User: The target is bacterial D-ribose pyranase: MKKTTLLNQALSEVVAGMGHGDLLVIGDYGLPCPKGVRRIDLALRPGIPAFLDVVETILAELQVEAAVVARETAERNPAVQEGLTRLLGGVPVTTVSHEELKEISARAVALVRTGECTPYANVILRAGVTF

The starting antibody Fv, with heavy (H:) and light (L:) chains each numbered sequentially, is: VH: EVQLVQSGAEVKKPGESLKISCKGSGYNFVYRETGWVRQMPGKGLEWMGIILPLFDNIRYSPSFQGQVTISADKSITTAYLQWSSLKASDTAMYYCARVKVTETSDYYDLWGQGTLVTVSS VL: DIVMTQTPLSSPVTLGQPASISCRSSQSLVDEKGYNQLSWLQQRPGQPPRLLIYEASKRFSGVPDRFSGSGAGTDFTLKISRVEAEDVGVYYCMQEEEYPWTFGGGTKVEIK

The two are predicted to dock like this:
Amino acid sequence: MKKTTLLNQALSEVVAGMGHGDLLVIGDYGLPCPKGVRRIDLALRPGIPAFLDVVETILAELQVEAAVVARETAERNPAVQEGLTRLLGGVPVTTVSHEELKEISARAVALVRTGECTPYANVILRAGVTF
Amino acid sequence: EVQLVQSGAEVKKPGESLKISCKGSGYNFVYRETGWVRQMPGKGLEWMGIILPLFDNIRYSPSFQGQVTISADKSITTAYLQWSSLKASDTAMYYCARVKVTETSDYYDLWGQGTLVTVSS
Amino acid sequence: DIVMTQTPLSSPVTLGQPASISCRSSQSLVDEKGYNQLSWLQQRPGQPPRLLIYEASKRFSGVPDRFSGSGAGTDFTLKISRVEAEDVGVYYCMQEEEYPWTFGGGTKVEIK
């Protein structure tokens, strides 16, 4: 049995296979999955799993060097924005429009869909190096 | 006005270096991919690669990997195509083009006017 | 790499008559959501390419309705219902299903 907090097999596989500079998208239930991007669907029911719980779990396993968020998140979902800021810590964050976030997400290795039903609960994580 | 404006025509000799430019204006250049396409005289189009300036993510066609360098300068919204040592076979028209990504498709929605590069002894 | 084959190489047409250009890919251009990743470009003499059709059949903004795209999978067609003098040029299909993106060899449309 794994000794880490991340138990999901598909997500563990993606995180372990990510190289420097690879993009991972974590989104609310409504975020569209672009063509050519693997969707990892964690949504069980409304609100479960919560977006920030999924982000926290992934950040425990993935070295992140940069993140992208939508400016709409701070405007329309300040609780999620505050939680993202706390979880990301000193990771450099680029703020873009929600439409720009969707365009950048088309180059991700995977998109993780959460059960989050609140709007604009999305982030793009850029993998860093462990050494 | 939304546009891609490329640098002017170049006449070079084999072995010389060259860097040509493509300036994007009227849109958010940093968050959109820019591609490069070659057209040799009297021939069709060849995809060379793309760059997303935000993270300097570059993808080359296998035919051009190691033959050219694609780069961008975010501060002046400009993409570049560069050769360290030109060959006569590099004589061609070079286009830049902007990628549009939607939920269902990718395509080039805007093209630069082209840069003619002539390499001769 | 996906090979794109266009026919004919040259299509001389009488002004006001239709033209039809075929594009065949070496493998399916249908993505996992069922969308065909195929574009048609026009290159007028001395000009850069411009987009006409994306996603096999969707007309790009500002493109006249005499241009239409059809087909799916590996076989695609661009039609010009009534060829005008300004339609002279070379037409390319292009696939965006997988890297490297690849073009057909081009079809020259000219007025006879």

Advisor: All structures and outcomes here are computed predictions about the interface, not measurements.

User: If the binder carried L:aspartate 31 to serine, would its binding get stronger?

Advisor: Yes, it is predicted to, and the mutation is kept. In CDR-L1, the aspartate only grazes target Lys35, whereas serine packs against it. L:Glu32 and L:Lys33 also close in on that lysine, and L:Gln37 gains a hydrogen bond to it, so the smaller residue may let the loop settle.

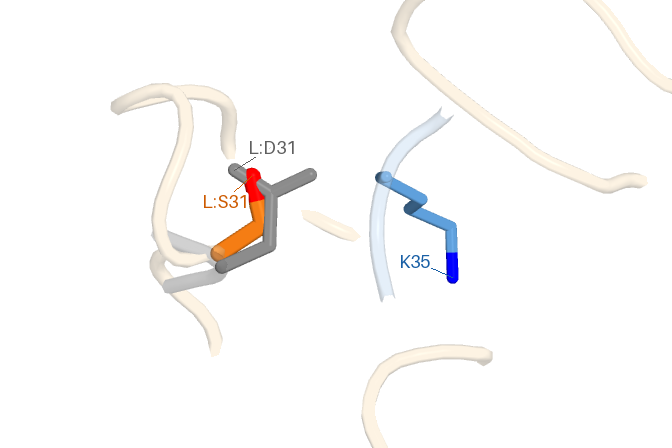
L:aspartate 31 to serine beside target Lys35, with the old side chain gray, the new one orange and the target blue. Only one of the repeated predictions is pictured each time, with dashes for its possible hydrogen bonds; the text goes by what most predictions agree on, which may be fewer bonds.

User: Would a mutant with L:glutamate 32 to aspartate lose grip?

Advisor: No, its predicted grip tightens, making it the best design so far. Both acids touch target Lys35 and hydrogen-bond to the Gly36 backbone, while L:Lys33 now lies near the like-charged target Arg39. These contacts don't explain the gain.

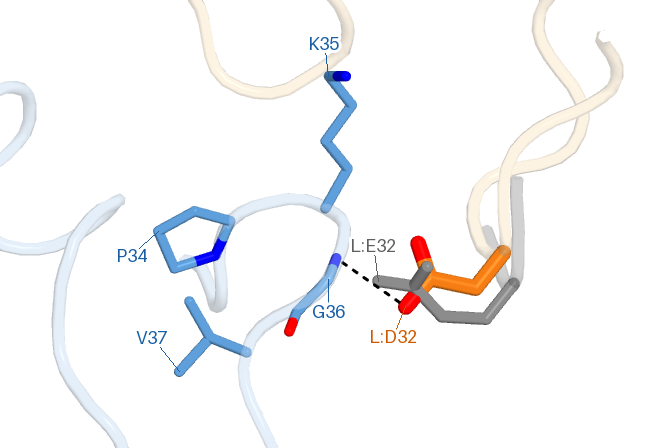
L:glutamate 32 to aspartate beside target Lys35 and Gly36.

User: Does H:tyrosine 31 to lysine, with L:lysine 33 to serine, bring stronger binding?

Advisor: No, predicted binding weakens greatly. H:Lys31 forms a salt bridge with target Glu100 but gives up the ring's contacts with Thr94 and Ile104. L:Ser33 loses the hydrogen bond to the target's Cys33 backbone, and neighbors in both loops lose contacts too. Either mutation could be responsible.

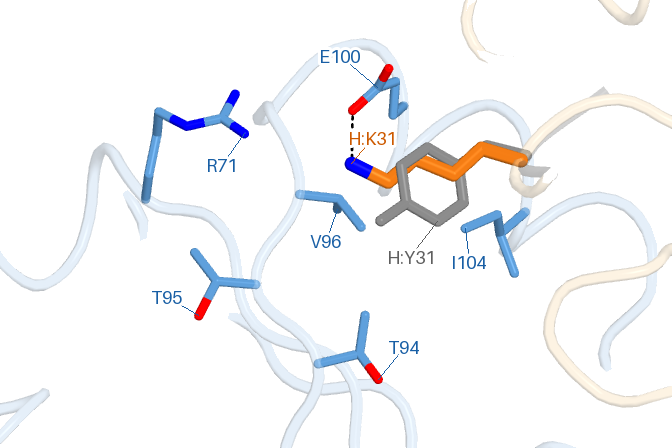
H:tyrosine 31 to lysine among target Thr94, Val96, Glu100 and Ile104.

User: Might H:arginine 32 to leucine, with L:tyrosine 99 to phenylalanine, bind more poorly?

Advisor: No, similar binding is expected, and neither is kept. Leucine replaces a salt bridge to target Glu103 with packing, while phenylalanine rests against target Arg107, which the tyrosine scarcely reaches.

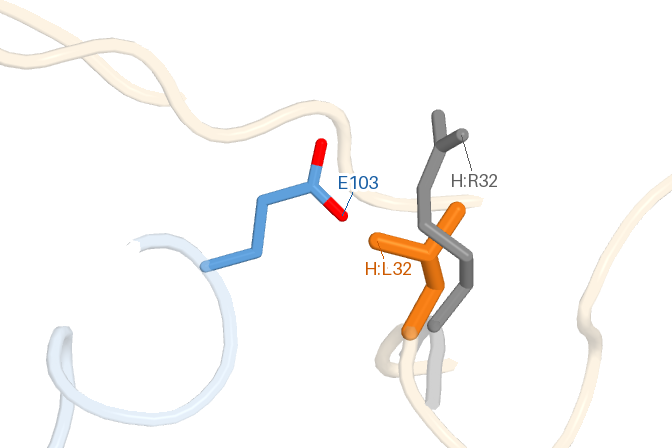
H:arginine 32 to leucine beside target Glu103.

User: Up, down or flat: how does H:arginine 32 to tyrosine, with H:glutamate 33 to threonine, affect binding?

Advisor: Up, by prediction, and both carry forward. These CDR-H1 positions surrender their salt bridges: tyrosine now lies against target Glu103, and threonine touches and hydrogen-bonds to target Arg107. H:Leu52 gains packing with target Ile104 and Arg107, and the H:Val101 backbone bonds to target Glu103. A closer fit here seems to outweigh the lost bridges and some lost contacts at target Lys35 and Gly36.

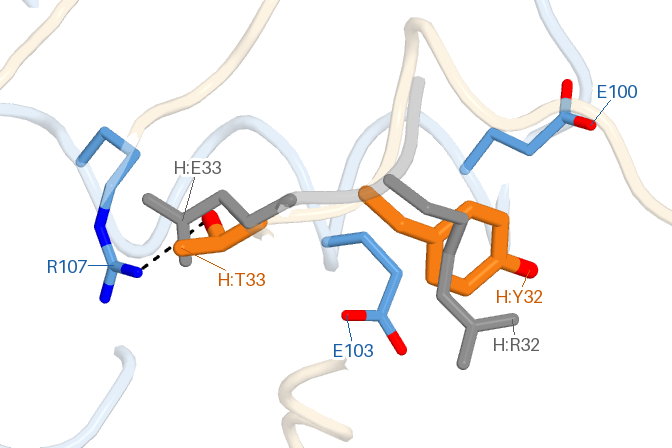
H:arginine 32 to tyrosine and H:glutamate 33 to threonine beside target Glu100, Glu103 and Arg107.

User: Is H:leucine 52 to lysine, with H:glutamate 103 to leucine, harmful or helpful?

Advisor: Very harmful, apparently, and no reliable complex is predicted. H:Leu52 sits against target Ile104 and Arg107, and H:Glu103 against target Pro32. Lysine may be repelled by the arginine, but this pair cannot separate the two effects.

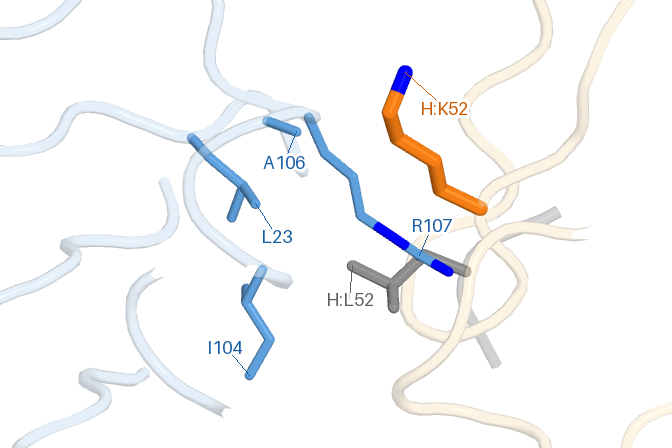
H:leucine 52 to lysine near target Ile104 and Arg107.

User: With H:asparagine 57 to tyrosine and L:glutamate 96 to glutamine, would binding get stronger?

Advisor: No, it is predicted to weaken. In CDR-H2, tyrosine forfeits the hydrogen bond to the target's Gly21 backbone and leans on Arg107, perhaps displacing H:Thr33, which loses its hold there. L:Gln96 preserves the backbone bond to target Lys35.

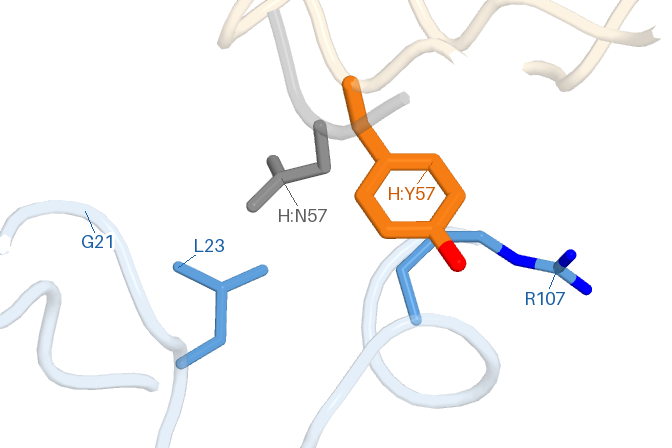
H:asparagine 57 to tyrosine near target Gly21, Leu23 and Arg107.

User: Would H:threonine 33 to proline, with H:isoleucine 50 to arginine, loosen the grip?

Advisor: Yes, the predicted grip loosens sharply, leaving the binding geometry uncertain. Proline lacks the hydroxyl that threonine offers target Arg107, and H:Arg50 would bring positive charge near that same residue. Either could disrupt the site.

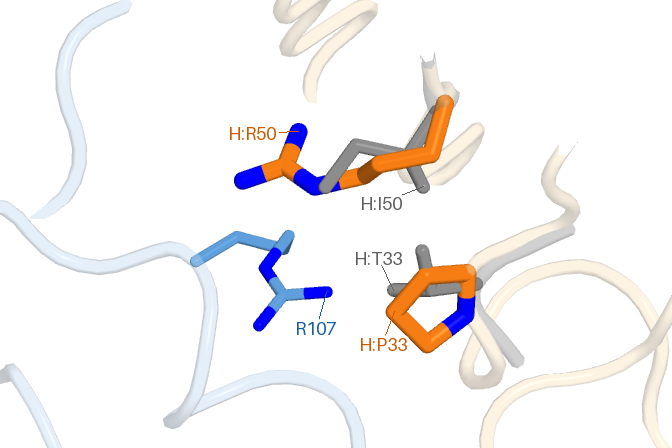
H:threonine 33 to proline and H:isoleucine 50 to arginine near target Arg107, laid onto the earlier design's pose.

User: Does H:glutamate 103 to phenylalanine bind more strongly than the best design so far?

Advisor: No, modelled binding weakens. In CDR-H3, the ring meets target Pro32 as glutamate does, adding no partner. Meanwhile H:Thr33 loses its hydrogen bond to target Arg107, and L:Lys33 approaches target Arg39, so the cost may be indirect.

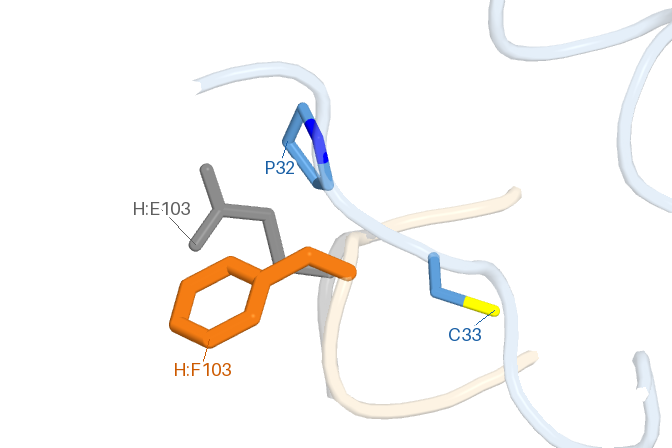
H:glutamate 103 to phenylalanine beside target Pro32 and Cys33.

User: Might H:tyrosine 31 to phenylalanine, with H:aspartate 106 to glutamate, bind more poorly?

Advisor: No, better binding is expected, and this becomes the best design so far. Phenylalanine retains the packing with target Thr94, Val96, Glu100 and Ile104. H:Glu106 forms salt bridges with both target Lys35 and Arg107, where aspartate bridges only to Arg107. Its longer reach plausibly helps, though neither mutation is tested alone.

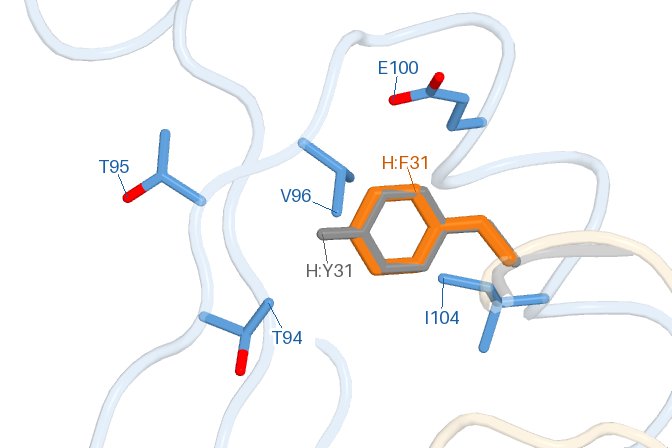
H:tyrosine 31 to phenylalanine among target Thr94, Val96, Glu100 and Ile104.

User: Up, down or flat: what does H:leucine 52 to lysine do alone?

Advisor: Far down, with no dependable predicted complex. This mutation is therefore damaging by itself, probably because it replaces nonpolar packing against target Ile104 with a positive charge beside Arg107.

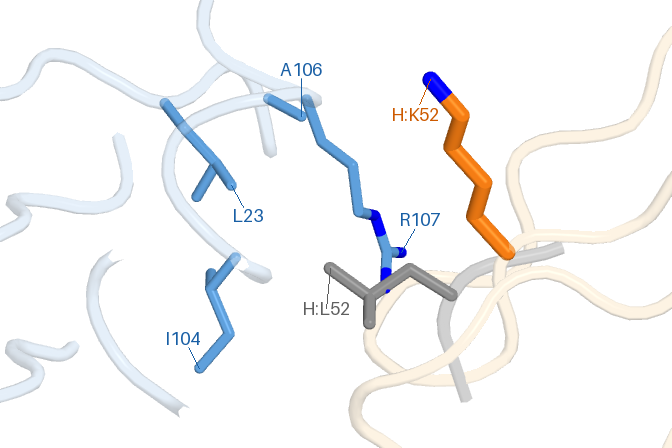
H:leucine 52 to lysine near target Leu23, Ile104 and Arg107.

User: Is H:tyrosine 32 to lysine, with L:lysine 33 to aspartate, harmful or helpful?

Advisor: Harmful, the prediction suggests. H:Lys32 gains a salt bridge to target Glu103 but loses the ring's contact with Glu100. L:Asp33 removes the like-charge pairing with target Arg39, yet hardly reaches it, and sacrifices the Cys33 backbone bond and Lys35 packing. Better charge matching apparently fails to repay the lost fit.

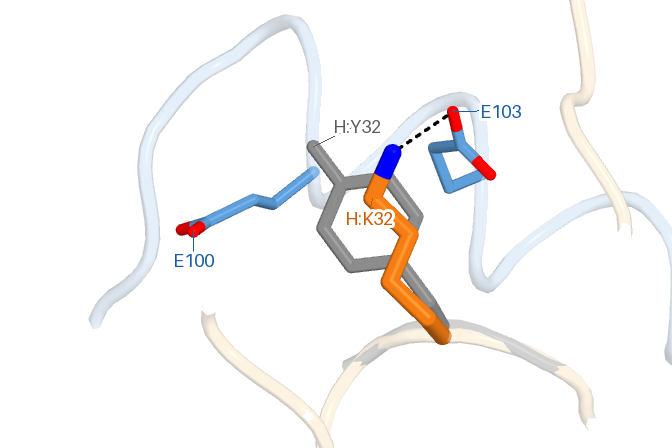
H:tyrosine 32 to lysine beside target Glu100 and Glu103.

User: If the binder carried H:threonine 33 to glutamate and H:serine 105 to aspartate, would binding get stronger?

Advisor: No, it is predicted to be far weaker, with no trustworthy structure. Threonine hydrogen-bonds to target Arg107, while serine only brushes target Lys35. H:Glu33 bridges to that arginine in the starting design, so either it no longer suits its surroundings or the added aspartate causes trouble.

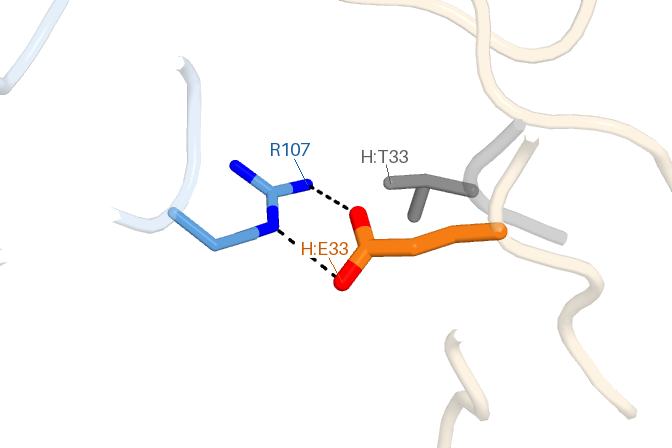
H:threonine 33 to glutamate beside target Arg107.

User: Would a mutant with H:valine 101 to alanine lose grip?

Advisor: No, its predicted grip stays about the same, and valine remains. Alanine loses packing with target Glu103 and Ala106 but keeps the backbone hydrogen bond to that glutamate, while contacts around target Lys35 reshuffle. The backbone may matter more here than the side chain.

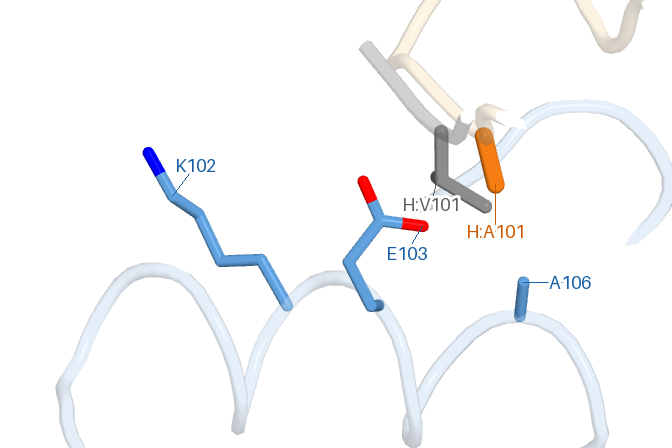
H:valine 101 to alanine near target Lys102, Glu103 and Ala106.

User: Does H:leucine 52 to tyrosine bring stronger binding?

Advisor: No, computed binding falls steeply, and the binder cannot be placed with confidence. The space beside target Ile104 and Arg107 probably fits leucine but not a bulky ring.

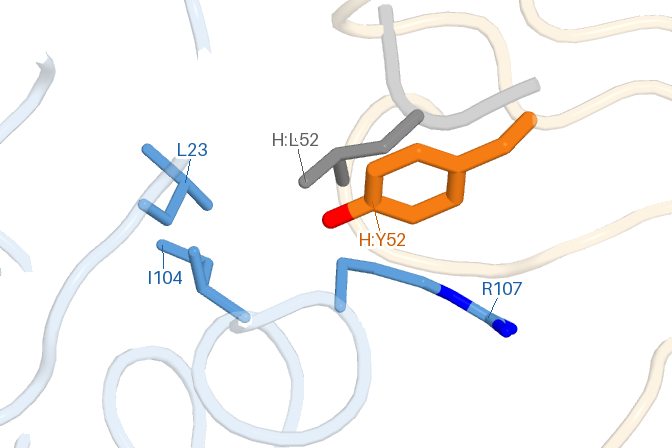
H:leucine 52 to tyrosine near target Leu23, Ile104 and Arg107.

User: Might H:threonine 33 to tryptophan, with H:phenylalanine 55 to tryptophan, bind more poorly?

Advisor: Yes, much poorer binding is expected. H:Trp33 touches target Arg107 without threonine's hydrogen bond. H:Trp55 keeps the contacts with target Leu23, Ala66, Val68 and Arg126 and adds Ala67. However, H:Leu52, H:Leu54 and H:Val101 all lose packing, suggesting that the extra bulk props the surfaces apart.

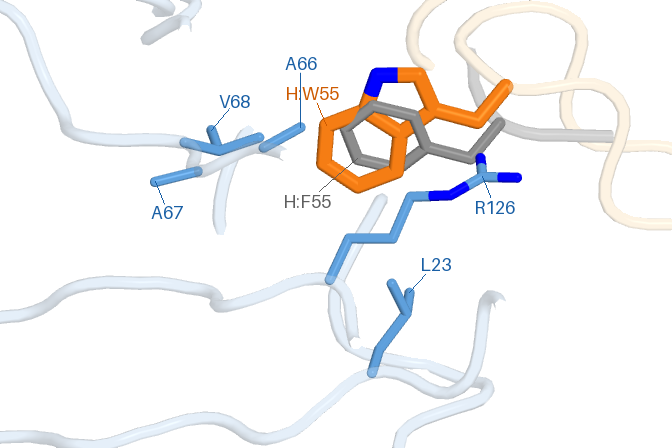
H:phenylalanine 55 to tryptophan among target Leu23, Ala66, Ala67, Val68 and Arg126.

User: Up, down or flat: how does H:threonine 104 to valine, with L:serine 31 to methionine, affect binding?

Advisor: Flat, as modelled, so neither is kept. Threonine and valine both merely skim target Lys35. Methionine loses serine's contact with that lysine and finds no steady partner, at no evident net cost.

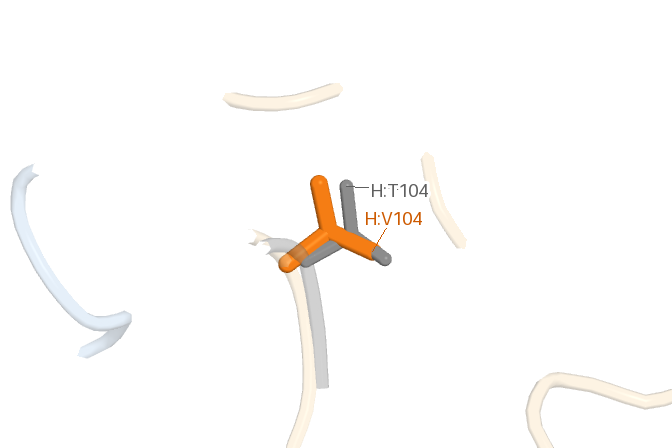
H:threonine 104 to valine, with no target residue close enough to draw.

User: Which design is best overall?

Advisor: The one with L:Ser31, L:Asp32, H:Phe31, H:Tyr32, H:Thr33 and H:Glu106. Its interface is confidently modelled, and it is predicted to bind far better than the start: VH: EVQLVQSGAEVKKPGESLKISCKGSGYNFVFYTTGWVRQMPGKGLEWMGIILPLFDNIRYSPSFQGQVTISADKSITTAYLQWSSLKASDTAMYYCARVKVTETSEYYDLWGQGTLVTVSS VL: DIVMTQTPLSSPVTLGQPASISCRSSQSLVSDKGYNQLSWLQQRPGQPPRLLIYEASKRFSGVPDRFSGSGAGTDFTLKISRVEAEDVGVYYCMQEEEYPWTFGGGTKVEIK

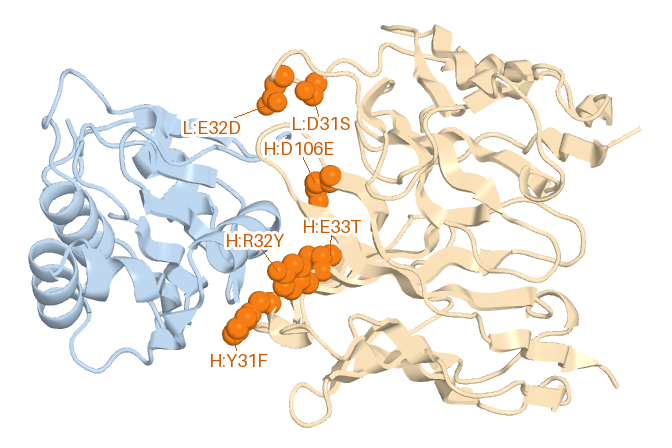
The final complex, with the target pale blue, the binder pale orange and side chains that differ from the start as orange spheres.

User: What does this target want from a binder?

Advisor: The predictions favor close heavy-chain packing: an aromatic ring at H:31 against target Thr94, Val96 and Ile104, and H:Tyr32 paired with the small, hydrogen-bonding H:Thr33 along the target helix bearing Glu100, Glu103 and Arg107. H:Leu52 and H:Leu54 cover target Ile104, H:Phe55 covers target Leu23, Ala66 and Val68, and H:Asn57 bonds to the target backbone.

Among charges, they favor an acid at H:106 that reaches both target Lys35 and Arg107, with H:Lys100 retained opposite target Glu103. Short residues at L:31 and L:32 suit the target's Lys35 loop, although H:101, and perhaps H:104 and L:31, tolerate change.

They disfavor lysine or a large ring at H:52, and combinations that crowd target Arg107 or exchange aromatic packing and backbone hydrogen bonds for a new salt bridge.